# Substitutions in a minibinder against inorganic diphosphatase

The target was inorganic diphosphatase from Bacilli.

Target sequence: MKFKERIFSGVIDRPVGFEDSFGNVYPINYGYIPELMGGDGEEQDVYIVSHDQQQPLEVFTGKLVAIIRRRDDIEDKWVLAPLDEKVNKDLIAEQTYFMEQYFDSWIEMVEENNDSSKGGYK

Starting minibinder sequence: QTPAEKRLERLKAEPSFQEMEKKLEKEFAKIRDLKTKDPEKWKRLRRSLMREVKEYFMAHLKKYPNPKERGEAVAIYMKEFGAKQ

The predicted pose of the binder on its target:
């Protein structure tokens, strides 16, 4: 089943509320998928996106719902969501804008229900 | 010298960028002893700091219109800065 093949577990190293050295505060959980290599030769980075208010996590298991591509970066970012949620492009754009505003990015939805939302970054 | 290298050279000359580089170097210095004492923890912390470096650098470069040049400048900088740490 295609949906089952898109379930991943991520390690959260920037939980909700994390403040980096530059004052960016993470409004969602962010981390990486261990031992899955991304385009930069490091483990694949992942955002957690959910309709529910997120709490700080250490790990998360969910489905791959989108890939964020960047014209000004060699690496993509994956978006995971809870297994029982349907997450659209608008929600992903909203929750990832805090970081993606600094890149020339777009969202590619992972095809499962042929739900190509109209949302995206500016 | 490529356009990306020229842009990186100009950015590195800015006082605000130099100040932030010093701040980043201090953060890397805090974890330096872990490289030998706990290499797996060091790898994880270094990875997190290197992501902060990229994010900061891209925020500084967003004002420049050519995304390919931005991406190339970031790649060069990440390699150079990472090698020093």
């Amino acid at each position: 089943m295609k949906f089952k093949e898109r379930i991943f577990s991520g390690v959260i190293d920037r939980p909700v509320g994390f403040e980096d050295s530059f004052g960016n505060v993470y409004p969602i959980n962010y981390g990486y998928i261990p031992e899955l290599m991304g385009g930069d030769g490091e483990e694949q980075d992942v955002y957690i996106v959910s309709h529910d208010q997120q709490q700080p996590l250490e790990v998360f298991t969910g489905k791959l719902v989108a890939i964020i591509r960047r014209r000004d970066d060699i690496e993509d970012k994956w978006v995971l969501a809870p297994l029982d949620e349907k997450v659209n492009k608008d929600l992903i754009a909203e929750q990832t804008y805090f970081m993606e505003q600094y890149f020339d990015s777009w969202i590619e939805m992972v095809e499962e229900n042929n739900d190509s939302s109209k949302g995206g970054y500016k | 010298q490529t356009p990306a290298e020229k842009r990186l050279e100009r950015l590195k000359a800015e006082p605000s960028f130099q100040e932030m580089e010093k701040k980043l170097e201090k953060e890397f210095a805090k974890i330096r002893d872990l490289k030998t004492k706990d290499p797996e923890k060091w790898k994880r912390l270094r990875r997190s700091l290197m992501r902060e470096v990229k994010e900061y650098f891209m925020a500084h470069l967003k004002k420049y219109p050519n995304p390919k040049e931005r991406g190339e400048a970031v790649a060069i900088y990440m390699k150079e800065f990472g090698a020093k740490q």

All structures and effects on binding described here were predicted by computation, not measured.

## 1. M58L

Met58, on the binder's third helix, lay against target Asp72 and Phe103. Replacing it with leucine left predicted affinity essentially unchanged, and the starting design remained the parent sequence. Leu58 still touched Phe103 and traded Asp72 for target Asp73, while binder Glu55 changed partners. Either hydrophobic side chain seemed able to cover the phenylalanine.

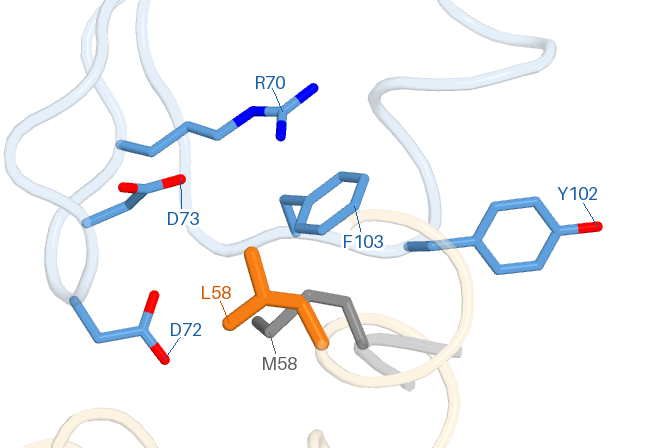
M58L near target Asp72, Asp73 and Phe103, with the old side chain in gray, the new one in orange and target residues in blue. Throughout, dashed lines are the polar contacts of just the one model drawn; the text counts only contacts that most of the models share.

## 2. K54Y

This step put tyrosine in place of binder Lys54, a third-helix residue that formed salt bridges with target Asp73 and Glu75. Predicted affinity decreased, so the lysine stayed. The complex could not be modelled reliably, but a neutral ring was probably a poor substitute for a positive charge beside two carboxylates.

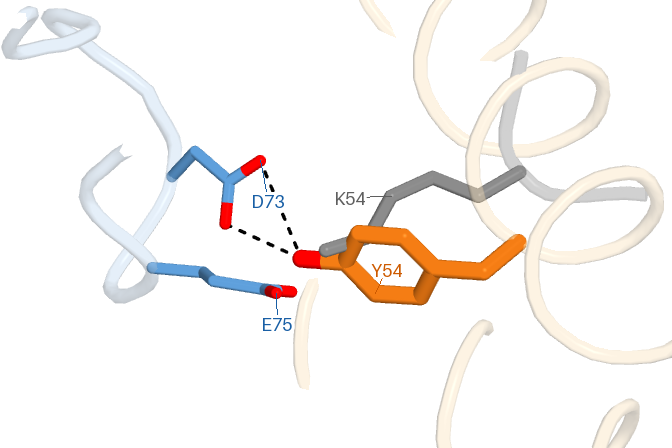
K54Y beside target Asp73 and Glu75.

## 3. R47I and P67N

Arg47, on the binder's third helix, rested on target Tyr32, paired with Glu42, Glu43 and Asp45, and hydrogen-bonded to the Glu43 backbone. Pro67, on its fourth helix, touched target Arg71 and Asp72. Substituting isoleucine and asparagine decreased predicted affinity, and neither was kept. No dependable structure emerged. Removing a positive charge from an acidic patch was a plausible cause, although losing the proline may also have mattered.

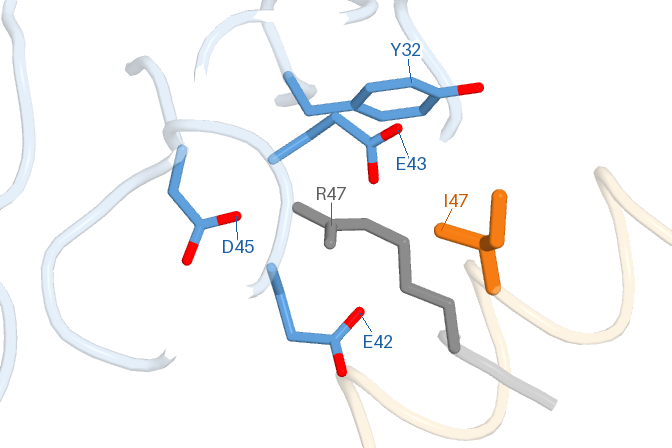
R47I with target Tyr32, Glu42, Glu43 and Asp45.

## 4. L24R

On the binder's second helix, Leu24 leaned against target Phe22. With arginine there, predicted affinity decreased, and the parent sequence was retained. The new contacts were uncertain, but a long, charged side chain presumably suited the aromatic ring less well than a compact hydrocarbon did.

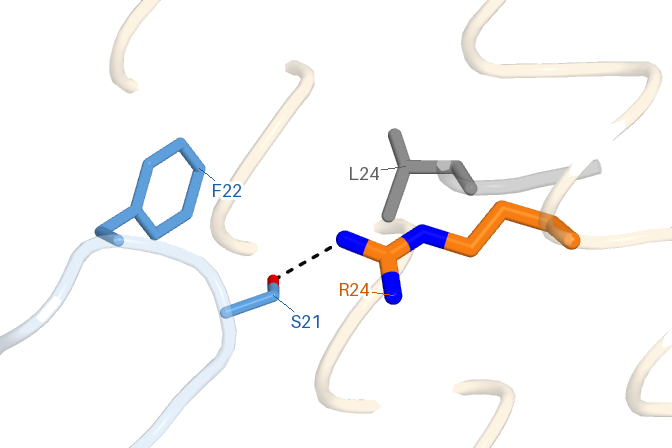
L24R next to target Ser21 and Phe22.

## 5. E52P

Proline replaced binder Glu52, which reached from the third helix to target loop residues Ser21 and Phe22 and adjacent Asp20, hydrogen-bonding to the serine's side chain and backbone. A large decrease in predicted affinity followed, and the substitution was dropped. With no trustworthy model, the explanation rested on general chemistry: proline could not reproduce those bonds and, lacking an amide hydrogen, probably distorted the helix.

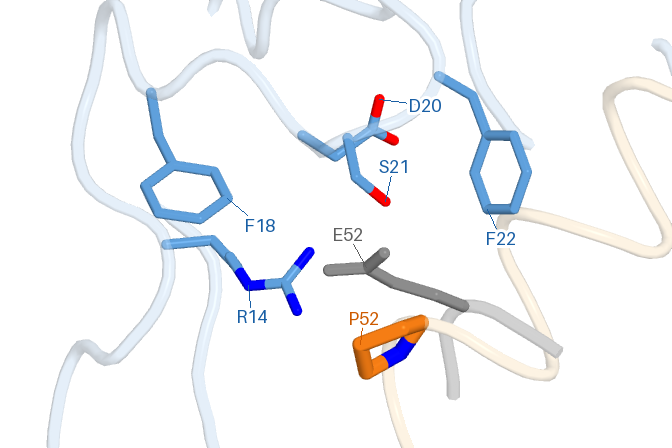
E52P near target Asp20, Ser21 and Phe22.

## 6. S48E and R70K

The backbone of binder Ser48, in the third helix, hydrogen-bonded to target Arg14, while binder Arg70, in the fourth, formed a salt bridge with target Asp72. Changing them to glutamate and lysine decreased predicted affinity, and the pair was set aside. The binder's placement was unresolved. Glutamate may have been repelled by target Asp13, or lysine may have engaged Asp72 less effectively than arginine's broad guanidinium group.

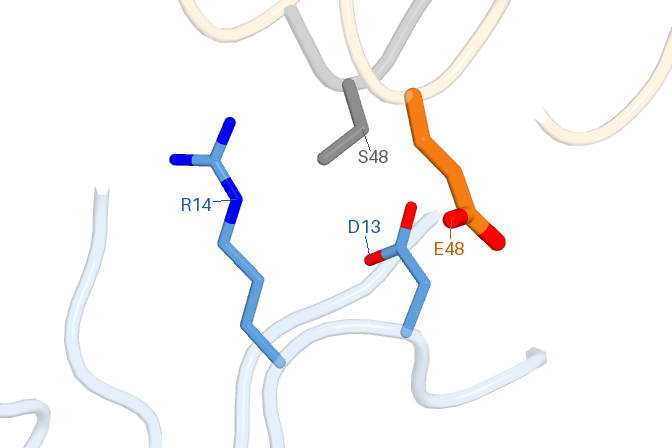
S48E beside target Asp13 and Arg14.

## 7. K54L and K62E

Two lysines on the binder's third helix became leucine and glutamate. Lys54 had paired with target Asp73 and Glu75, and Lys62 had touched target Tyr102 and hydrogen-bonded to the Gln101 backbone. Predicted affinity decreased sharply, so both lysines stayed. No reliable geometry was available, but making the binder more negative opposite an acidic surface was probably costly. Each substitution's share remained unknown.

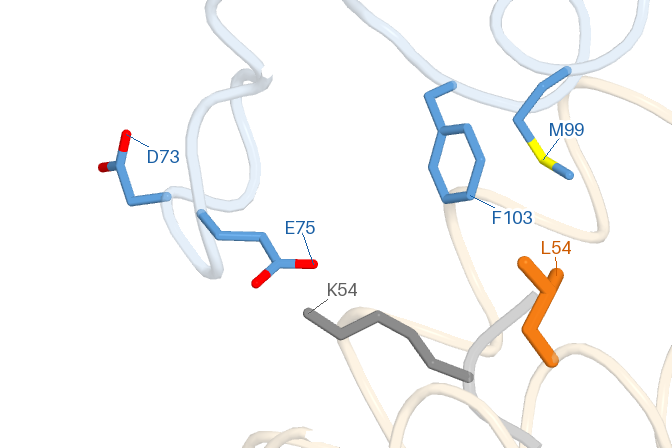
K54L among target Asp73, Glu75, Met99 and Phe103.

## 8. E55V

Binder Glu55, in the third helix, formed a salt bridge with target Arg14, hydrogen-bonded to Tyr26, touched Met99 and sat near the like charge of Asp20. Valine in its place increased predicted affinity greatly, and this variant became the parent sequence.

Val55 nestled against target Met99, Tyr102 and Phe103. Elsewhere, binder Lys23 reached target Phe22, and binder Ser48 and Glu52 added contacts with target Arg14. The site apparently preferred a small hydrophobic group, perhaps because the glutamate's polar bonds had not repaid the cost of stripping water from a charge near Asp20.

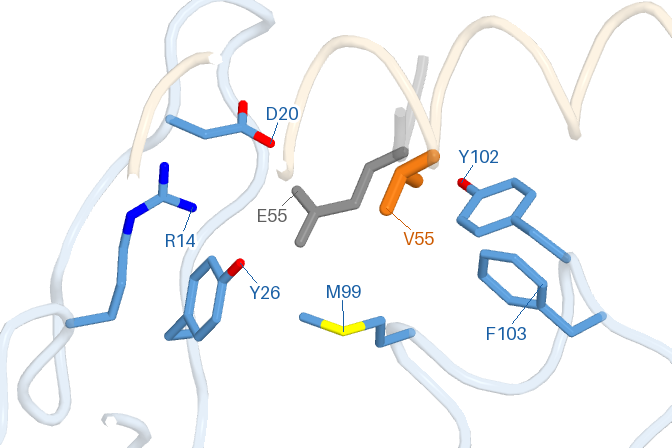
E55V with target Arg14, Asp20, Met99, Tyr102 and Phe103.

## 9. R51Y and V74L

Arg51, on the binder's third helix, bridged target Asp13 and Asp45 and lay on Tyr30, close to the positive Arg14. Val74, on its fourth helix, had no consistent target partner. Tyrosine and leucine at these positions increased predicted affinity, and both were carried forward.

Tyr51 lay against target Arg14 and Tyr30, and Leu74 reached target Asp73, although binder Val55 lost touch with target Phe103. Relief of charge repulsion or leucine's longer reach could have helped, but this step could not separate them.

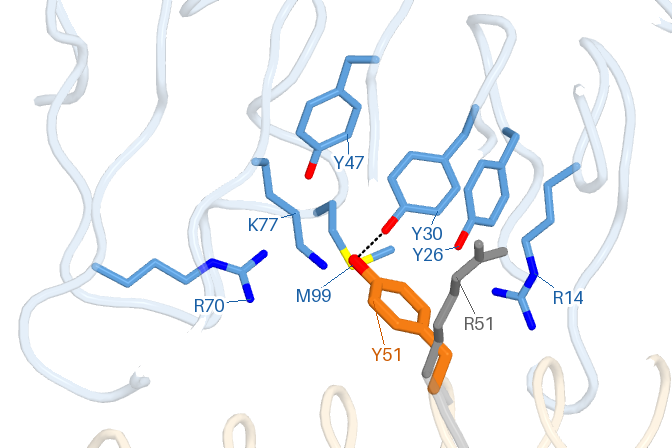
R51Y near target Arg14, Tyr26 and Tyr30.

## 10. S48W and Y56H

Tryptophan replaced binder Ser48, which hydrogen-bonded to target Arg14. Histidine replaced binder Tyr56, a third-helix residue that touched target Phe22 and hydrogen-bonded to Asp20 and Asn24. The result was a decrease in predicted affinity, and neither was adopted.

Trp48 spread over target Asp13, Arg14 and Phe18, whereas His56 kept only Phe22. Binder Tyr51 left target Tyr30, and binder Glu52 lost a salt bridge to Arg14. The bulky indole may have made its contacts at its neighbours' expense, though the histidine could have contributed.

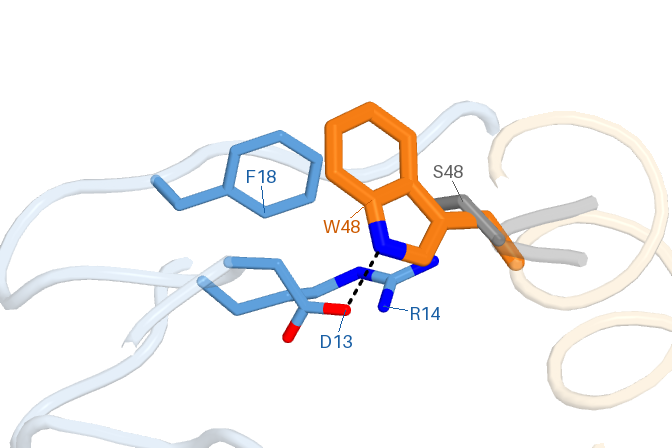
S48W with target Asp13, Arg14 and Phe18.

## 11. R70H and G71R

On the binder's fourth helix, Arg70 formed salt bridges with target Asp72 and Asp104, while Gly71 only grazed Asp72 and Asp73. When they became histidine and arginine, predicted affinity decreased steeply, and the parent sequence stood. His70 made no lasting contact, and Arg71 touched Asp72 without forming a salt bridge. Contacts from the binder's second helix were also lost. Moving the arginine one position around the helix probably misdirected its charge.

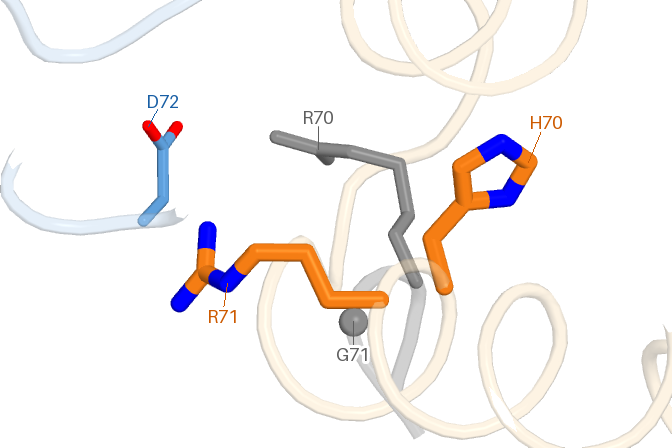
R70H and G71R near target Asp72, with the old binder superimposed on the new pose.

## 12. Y51R and A59T

Binder Tyr51, lying against target Arg14 and Tyr30, reverted to arginine. Further along the same helix, Ala59, which touched target Tyr102, became threonine. Predicted affinity increased, giving a new parent sequence.

Arg51 recovered its salt bridges with target Asp13 and Asp45, Thr59 stayed on Tyr102, and binder Glu52 again lay against Arg14. The restored charge pairs or threonine's fuller coverage of the ring may have helped. The result also cautioned against crediting tyrosine for the increase in step 9.

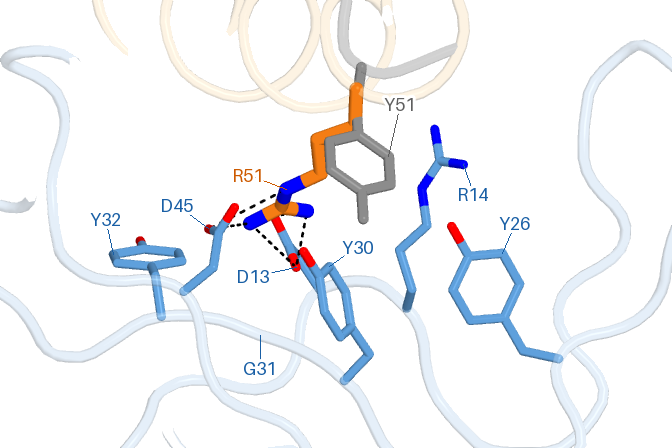
Y51R among target Asp13, Arg14, Tyr30 and Asp45.

## 13. M20I and K23F

Met20 and Lys23, on the binder's second helix, both touched target Phe22. Exchanging them for isoleucine and phenylalanine decreased predicted affinity, so both were discarded. Ile20 found no stable partner, Phe23 settled on target Ser21, and binder Tyr56 lost its bonds to target Asp20 and Asn24. Long, flexible side chains seemed better able to reach Phe22 than this stiffer pair.

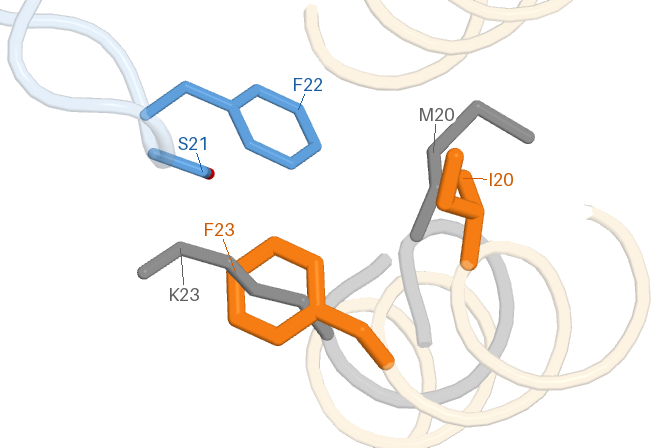
M20I and K23F beside target Ser21 and Phe22.

## 14. Y56Q

Glutamine replaced binder Tyr56, which rested on target Asp20 and Phe22 and hydrogen-bonded to Asp20 and Asn24. Predicted affinity held about level, and the parent sequence was unchanged. Gln56 touched only Phe22, while binder Lys23 and Glu27 gained hydrogen bonds to target Ser21, and binder Met20 and Val55 lost some packing. Either the new bonds compensated, or the lost contacts had contributed little.

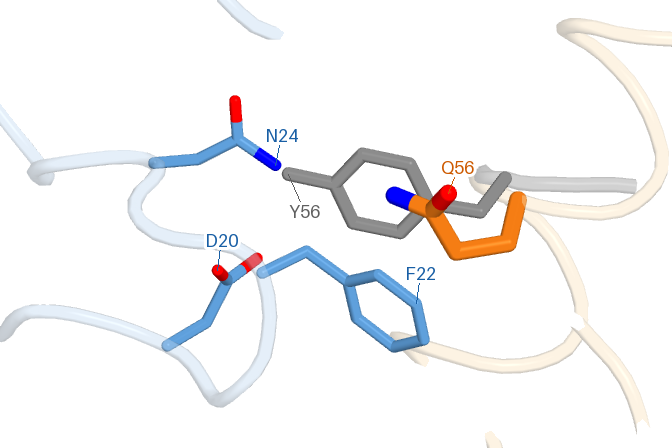
Y56Q with target Asp20, Phe22 and Asn24.

## 15. R51Q and E52R

Binder Arg51 paired with target Asp13 and Asp45, while binder Glu52 paired with target Arg14 and hydrogen-bonded to Ser21. Substituting glutamine and arginine brought a large decrease in predicted affinity, and neither was retained.

Gln51 touched target Met99, and Arg52 formed a salt bridge with target Asp20 while lying on Phe22 and Asn24. Binder Met20 and Lys23 came away from Phe22. The new pairing apparently could not make up for the disrupted polar network.

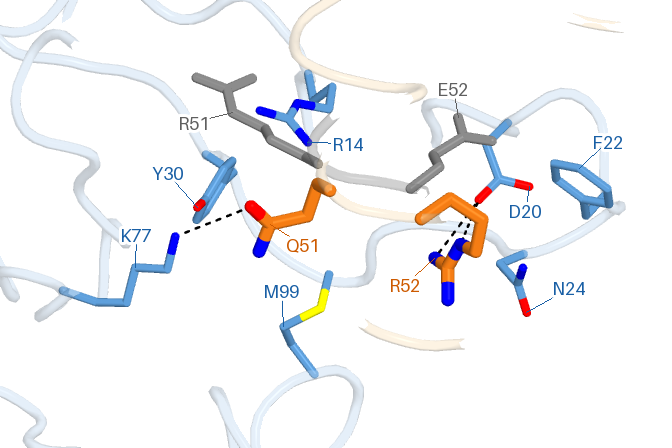
R51Q and E52R near target Arg14, Asp20, Phe22, Asn24 and Met99.

## 16. R47Y and L49D

Tyrosine replaced binder Arg47, which lay on target Tyr32 and bridged Glu43 and Asp45. Aspartate replaced binder Leu49, a third-helix residue that merely brushed target Arg14 and Ser21. Predicted affinity decreased greatly, and the pair was rejected.

Both new residues made only glancing contact, and binder Glu52 lost its hold on Ser21. The missing salt bridges were a likely cause, though aspartate, a poor helix former, may also have unsettled the binder.

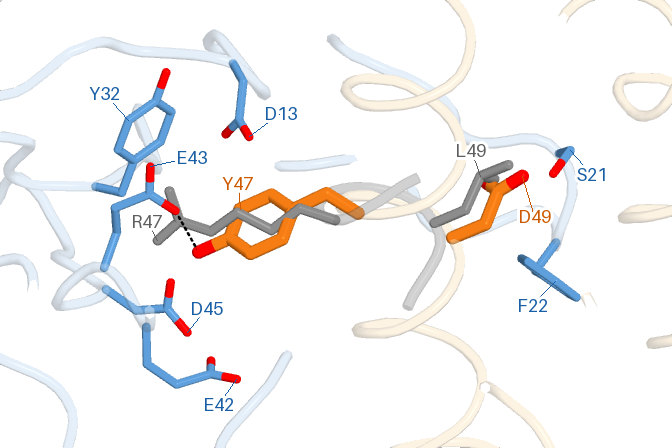
R47Y and L49D with target Ser21, Tyr32, Glu43 and Asp45.

## What the predictions favored

The best design carried E55V, A59T and V74L, and its predicted affinity was far above that of the start.

Final sequence: QTPAEKRLERLKAEPSFQEMEKKLEKEFAKIRDLKTKDPEKWKRLRRSLMREVKVYFMTHLKKYPNPKERGEALAIYMKEFGAKQ

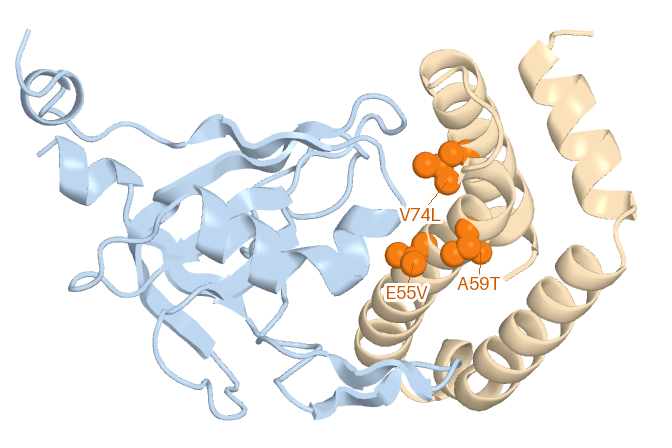
The whole final complex, with the target in pale blue, the binder in pale orange and side chains that differ from the start as orange spheres.

The binder's third helix carried most of the confidently modelled interface. The clearest preference was for a small hydrophobic residue at binder position 55, facing target Met99 and Tyr102. Nearby, methionine and leucine served similarly at 58, against target Phe103. Binder Thr59 and Leu74 were favored together, though neither was tested alone.

Around this patch, the predictions favored positive side chains opposite the target's acidic groups: binder Arg47 at Glu43 and Asp45, binder Lys54 at Asp73 and Glu75, and binder Arg70 at Asp72 and Asp104. Of these, only Lys54 was changed in isolation. Arginine also suited binder position 51, although tyrosine appeared workable. At target Ser21 and Phe22, the favored binder residues were Glu52 for hydrogen bonding and Met20, Lys23 and Leu24 for packing, with either tyrosine or glutamine at 56.

The predictions argued against proline at binder position 52, arginine at 24, glutamate at 55 and, less certainly, a bulky or acidic residue at 48. They also generally disfavored giving up the binder's salt bridges to the target's acidic loops.